Mutating a minibinder against a putative quinol monooxygenase

The target was a putative quinol monooxygenase from Alphaproteobacteria.

Target sequence: MSAIVHVVAVLETKPGTRDAVLAAFADNLPAVLAEKGCLKYVPTVDTETSAAPYGPDTIVVIEEWETQGDLDAHAVAPHMAKFSQRIGDHIIGRRIHVMTQA

Starting binder sequence: NKLTRAEIAQWKFEVINADSAEEIREVIERYQGRIPDDPELRELAEDVLEFARAELARAEAREAQ

Backbone model:
Amino acid sequence: MSAIVHVVAVLETKPGTRDAVLAAFADNLPAVLAEKGCLKYVPTVDTETSAAPYGPDTIVVIEEWETQGDLDAHAVAPHMAKFSQRIGDHIIGRRIHVMTQA
Amino acid sequence: NKLTRAEIAQWKFEVINADSAEEIREVIERYQGRIPDDPELRELAEDVLEFARAELARAEAREAQ
């Protein structure tokens, strides 16, 4: 039995484009939540009171997947390819961190 | 050996996490010769390659400005 896979994906958007990227996340969310093994998929932004904010152009996606295989399938799913095409010109950087419980 | 499904996903993660056009070129070179003959896996791998080439073009444009 493998541990749940946790993901923190940090995306940097071009100034002025974060709302368009958030809209793309919202449109894609039903398909992601329907994927085998998707336990959590939550796009987030800073709270108003964050002492150490990421900034106005950052999205942090917090994810949980039952297995690495489920995350792998997610990475190459057709709806993710369409999502990537939709947001590609808005993104200036991203980092995906794949984590396990300590 | 030809790429497995897991390796195709790993290829995409390496492109996503690359910090420069040079790094993206290196990731593409490492994997592009291993595209499988299986039609389903070939389509997935070719989709990752297309994504990688688009990301490379974007990185090149950013570095040129």
């Amino acid at each position: 039995m493998s541990a749940i896979v946790h993901v923190v994906a940090v995306l940097e958007t071009k100034p002025g484009t974060r709302d368009a990227v958030l809209a793309a996340f919202a449109d894609n969310l039903p398909a992601v939540l329907a994927e085998k093994g998707c336990l959590k998929y939550v796009p987030t932004v800073d709270t108003e009171t964050s002492a150490a904010p990421y900034g106005p152009d950052t999205i942090v996606v917090i994810e949980e997947w039952e297995t690495q295989g489920d995350l792998d399938a997610h990475a190459v799913a057709p709806h993710m390819a369409k999502f990537s095409q939709r947001i590609g010109d808005h993104i200036i950087g991203r980092r995906i961190h794949v984590m396990t419980q300590a | 050996n030809k790429l497995t499904r897991a390796e195709i996903a790993q290829w995409k993660f390496e492109v996503i996490n690359a910090d420069s056009a040079e790094e993206i070129r290196e990731v593409i070179e490492r994997y592009q010769g291993r595209i499988p003959d299986d039609p389903e896996l070939r389509e997935l791998a070719e989709d990752v390659l297309e994504f990688a080439r688009a990301e490379l073009a974007r990185a090149e444009a950013r570095e040129a400005q």

Every structure and outcome here came from computational prediction of the complex and its interface, not from measurement.

1. The first variant combined F13E and R58N. On the binder's first helix, Phe13 lay against target Leu71, Ala75 and Ile96; on its third, Arg58 hydrogen-bonded to the target's Gly88 backbone and formed a salt bridge with Asp89. Against the starting baseline, the pair was predicted to make a far poorer binder. No reliable pose emerged. Charge in a hydrophobic patch and a lost salt bridge were both plausible causes.

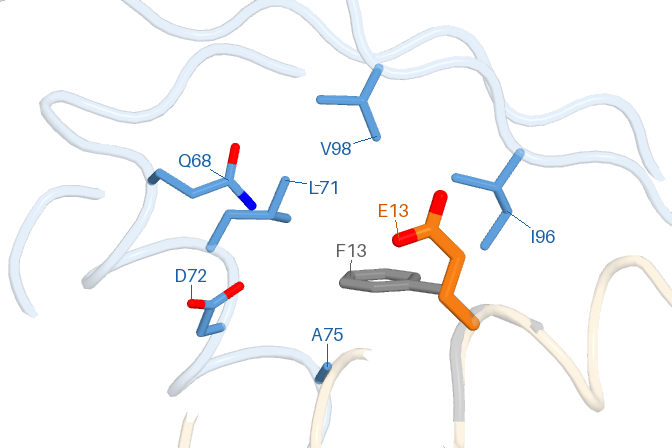
F13E near target Leu71, Ala75 and Ile96, with the old side chain gray, the new one orange and target residues blue. Here and below, any dashes link polar atoms that lie close in one sampled model; the text goes by what most predictions agree on, which may be fewer bonds.

2. Next came A6M and E55R. Binder Ala6, in helix 1, only grazed target Asp72, while Glu55, in helix 3, paired with target Arg94. With both mutations, predicted affinity fell steeply. The binder could not be placed with confidence. The new arginine may have repelled Arg94, though the methionine could also have contributed.

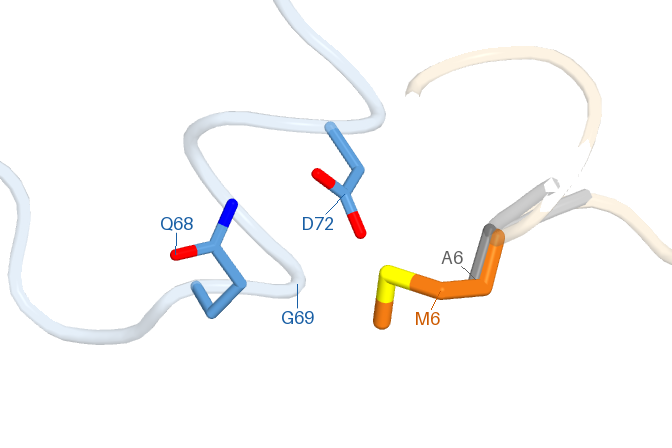
A6M, overlaid on the baseline pose, near target Gln68, Gly69 and Asp72.

3. This variant carried D19E and V27I. Binder Asp19, in a loop, formed a salt bridge with target Arg95; Val27, in helix 2, had no lasting target contact. In the model, the pair seemed to help binding, and it became the baseline. Neither new residue held on to the target, and binder Asn17 stopped packing against Arg95, so the contacts did not explain the gain.

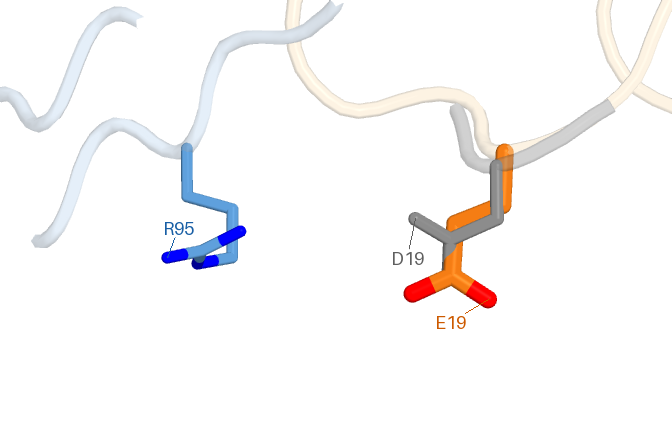
D19E with target Arg95.

4. N17L changed a helix 1 asparagine that rested on target Ile96 and hydrogen-bonded to its backbone. Compared with the baseline, it was predicted to leave a much weaker binder. There was no dependable pose. Leucine is similar in size but lacks the amide, suggesting that the hydrogen bond to this target strand mattered.

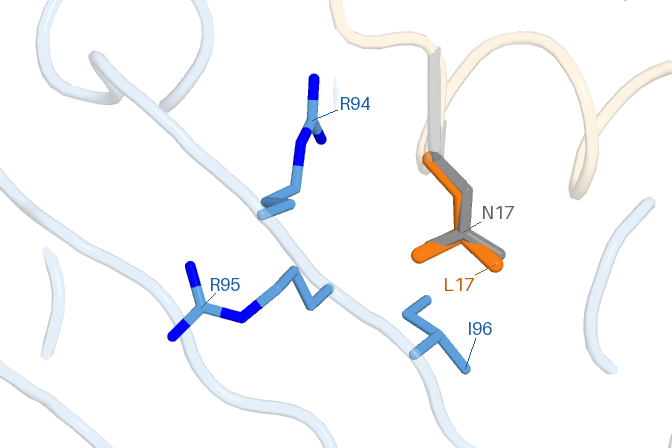
N17L, overlaid on the baseline pose, beside target Arg94, Arg95 and Ile96.

5. E55Q and R58T altered the binder residues that paired with target Arg94 and with Gly88 and Asp89, respectively. Together they lowered the expected affinity sharply. The placement became uncertain, perhaps because two neutral side chains could sustain neither salt bridge.

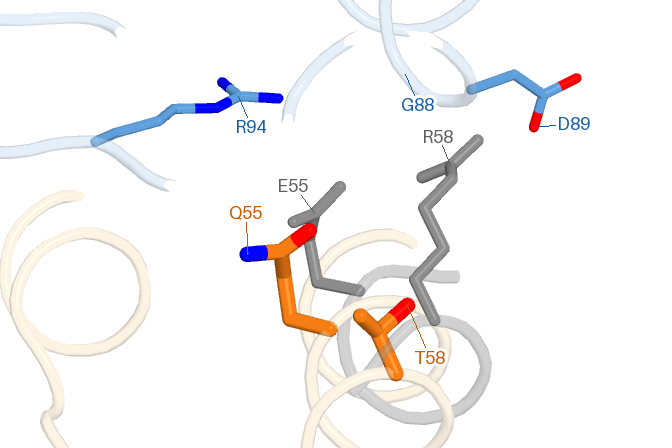
R58T and E55Q with target Gly88, Asp89 and Arg94.

6. E55Q returned, now with R62L. Binder Glu55 held target Arg94, whereas Arg62, late in helix 3, merely brushed target Ile91 and Ile92. The computed result was a large loss of binding. Again no pose was trustworthy. Since Arg62 made so little contact, neutralizing Glu55 was the likelier cause, although it was not tested alone.

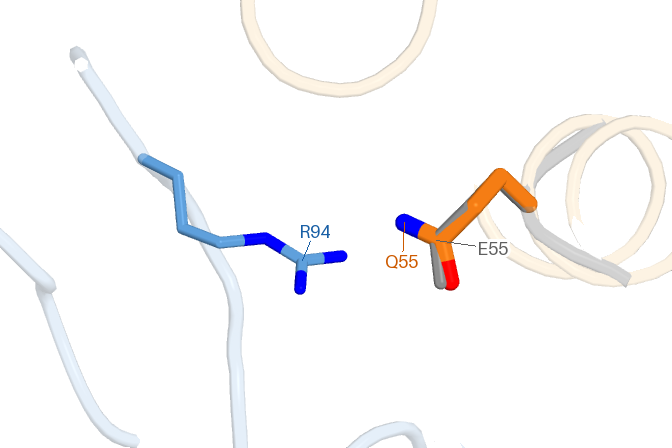
E55Q, overlaid on the baseline pose, with target Arg94.

7. N17H revisited the binder asparagine bonded to the backbone of target Ile96. It was predicted to give a far poorer binder than the baseline. The complex had no convincing arrangement. Histidine can form hydrogen bonds, but its bulkier ring probably could not reproduce the amide's geometry.

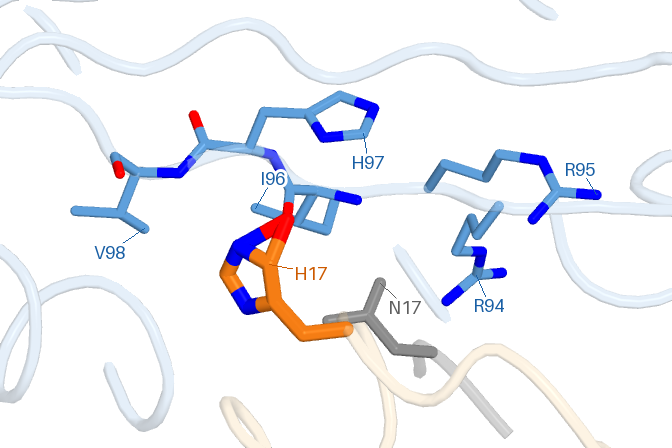
N17H beside the target stretch from Arg94 to Val98.

8. F51Y added a hydroxyl to binder Phe51, which reached from helix 3 to target Ser84 and Arg94. Modelled affinity fell. Tyrosine kept the Ser84 contact but lost Arg94, and binder Arg58 no longer packed against target Asp89. The hydroxyl may have shifted the ring out of a snug position.

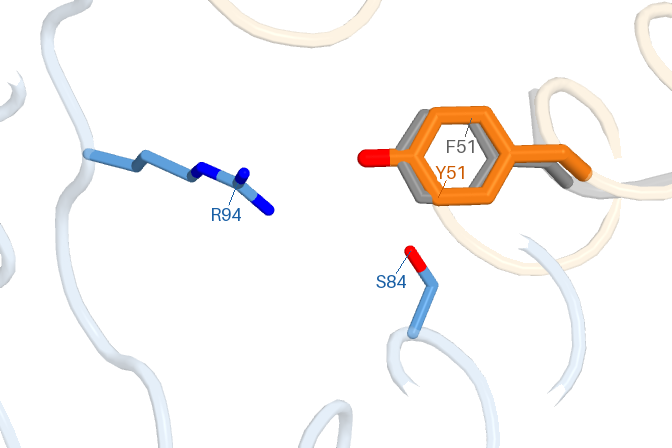
F51Y with target Ser84 and Arg94.

9. R58M replaced only the binder arginine that engaged target Gly88 and Asp89. In the prediction, it hurt binding badly. Methionine still touched Gly88, but the backbone hydrogen bond and the salt bridge were gone. A long side chain was apparently insufficient without arginine's charged, hydrogen-donating tip.

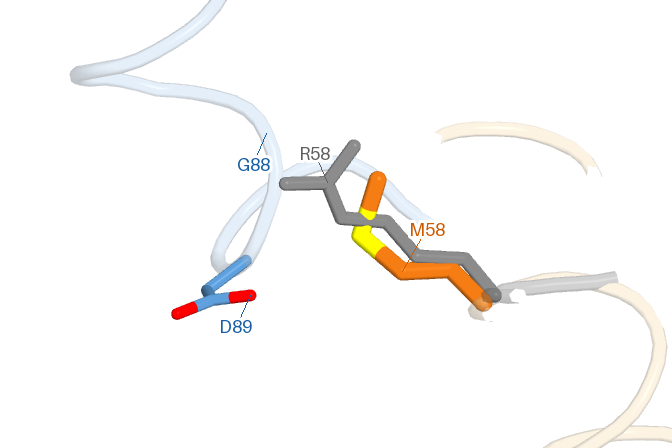
R58M with target Gly88 and Asp89.

10. A9V came with F51E. Binder Ala9, in helix 1, sat against target Asp72, and Phe51 against target Ser84 and Arg94. The variant was predicted to bind much less well than the baseline. Valine kept Asp72, but glutamate touched only target Ala81. Binder Phe13 also lost target Leu71, and Arg58 lost its salt bridge. Removing the ring may have unsettled the whole interface, though valine could have shared the blame.

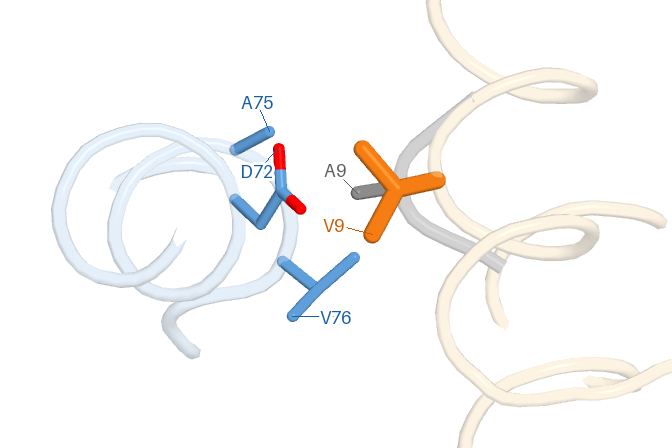
A9V with target Asp72, Ala75 and Val76.

11. A9I enlarged the binder residue facing target Asp72, while R58A shortened the one gripping Gly88 and Asp89. Expected affinity dropped steeply. No credible pose remained. Given R58M, losing the arginine could have been enough, so isoleucine's effect stayed unknown.

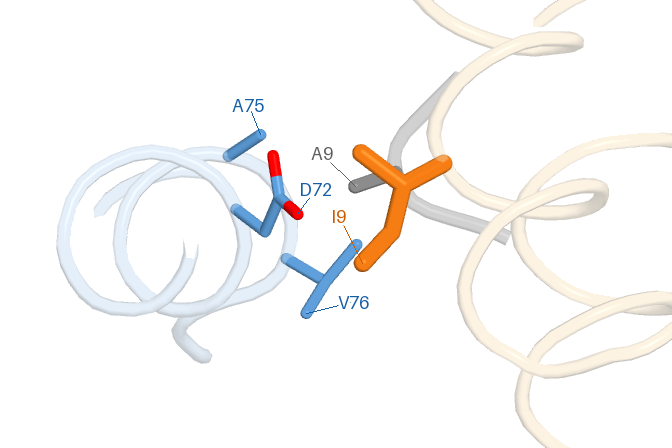
A9I with target Asp72, Ala75 and Val76.

12. F51R put a positive charge where the binder's ring met target Ser84 and Arg94. Binding looked far weaker in the model. The binder found no reliable position, plausibly because it had both surrendered the ring and set a like charge beside Arg94.

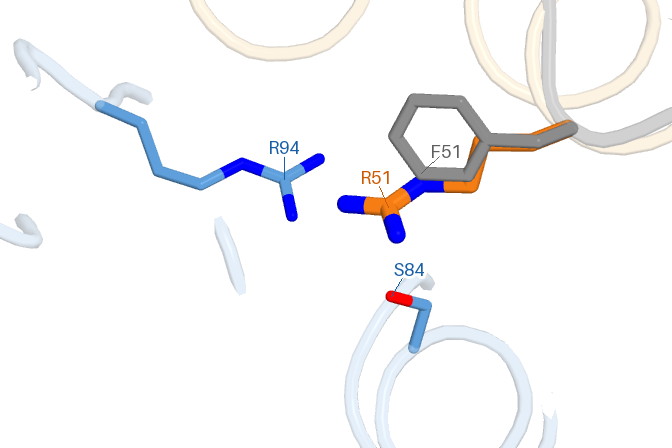
F51R, overlaid on the baseline pose, with target Ser84 and Arg94.

13. N17R and E55K changed the binder's hydrogen-bond partner for target Ile96 and its salt-bridge partner for Arg94. Relative to the baseline, they were predicted to make a much poorer binder. The pose was unresolved. Both brought positive charge toward a strand already bearing Arg94 and Arg95, and either might have been responsible.

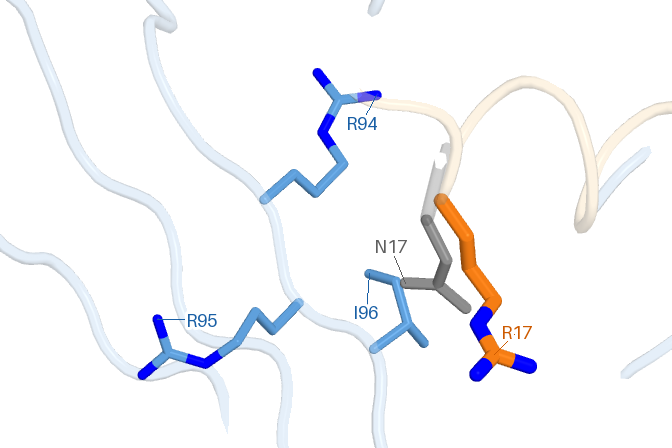
N17R with target Arg94, Arg95 and Ile96.

14. F51M offered a flexible, nonpolar replacement for the binder ring lying on target Ser84 and Arg94. Predicted affinity fell a long way. No well-defined complex emerged. With tyrosine the least damaging replacement, this suggested that a flat aromatic shape mattered beyond hydrophobicity alone.

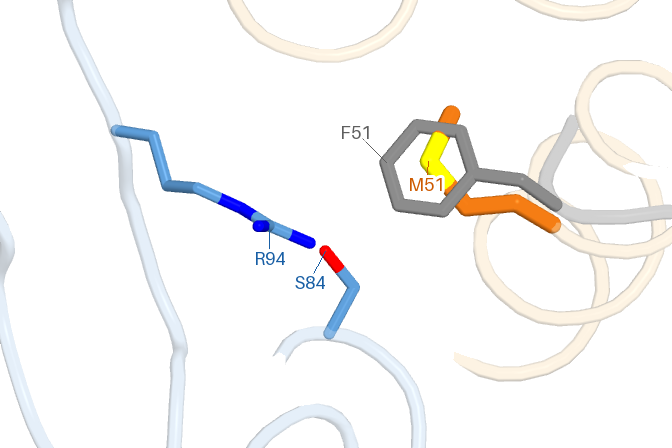
F51M with target Ser84 and Arg94.

15. I16D introduced an acid in helix 1, where binder Ile16 lay against target Arg94 and Ile96. It greatly helped computed binding and joined the baseline. Aspartate kept both contacts and added a salt bridge to Arg94, the likely source of the gain. That apparently outweighed changes elsewhere: binder Lys12 traded its hydrogen bond to the target's Ala75 backbone for simple packing, and Arg58 stopped packing against target Asp89.

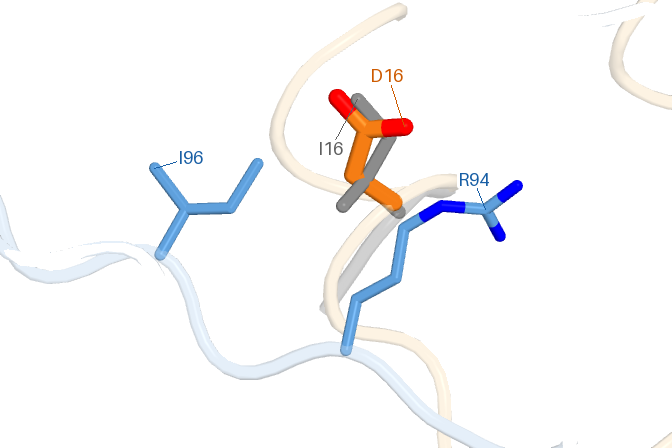
I16D with target Arg94 and Ile96.

16. R5L and W11F changed two helix 1 residues of the binder, neither in steady contact with the target. The pair was predicted to make a better binder than the baseline, and was kept. Leucine lightly touched target Ala73 and Val76, while phenylalanine made no lasting contact. Binder Phe51 picked up packing against target Arg94, and Lys12 lost it against Ala75. These small shifts did not clearly explain the gain or single out either mutation.

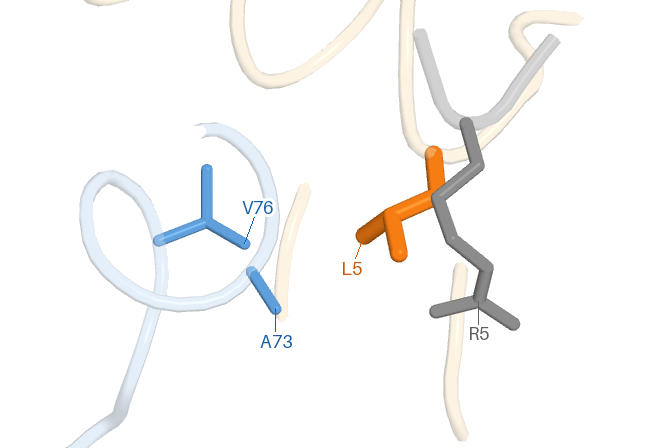
R5L with target Ala73 and Val76.

That last variant was the best overall, carrying R5L, W11F, I16D, D19E and V27I. It was predicted to bind far better than the starting design, with a confidently modelled interface.

Final binder sequence: NKLTLAEIAQFKFEVDNAESAEEIREIIERYQGRIPDDPELRELAEDVLEFARAELARAEAREAQ

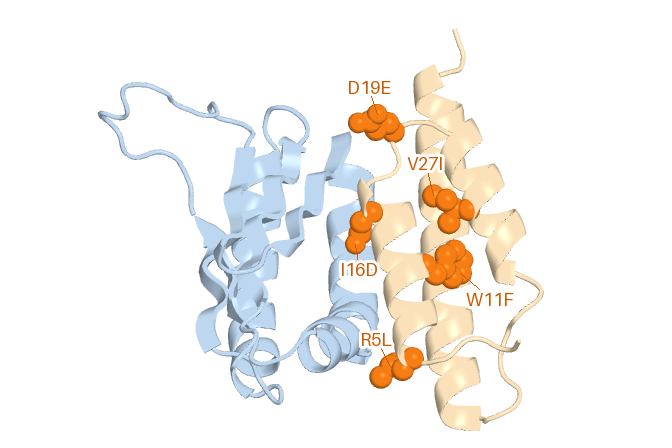
The final complex, with the target pale blue, the binder pale orange and the side chains that differ from the start as orange spheres.

For this target, the predictions favored surrounding its Arg94 with acids at binder positions 16 and 55 and a phenylalanine at 51, which also covered target Ser84. They favored asparagine at binder position 17 for the target's Ile96 backbone, and arginine at 58 for its Gly88 and Asp89. Nonpolar packing completed the interface: binder Phe13 on target Leu71, Ala75 and Ile96, binder Ile8 and Leu44 on target Val76, and binder Ala9 on target Asp72. The evidence was most direct for positions 16, 17, 51 and 58, which were mutated singly. The predictions argued against placing positive charge near target Arg94, removing the charge from binder Glu55 or Arg58, and replacing binder Asn17 or Phe51, even with similar residues. The starting salt bridge to target Arg95 appeared dispensable.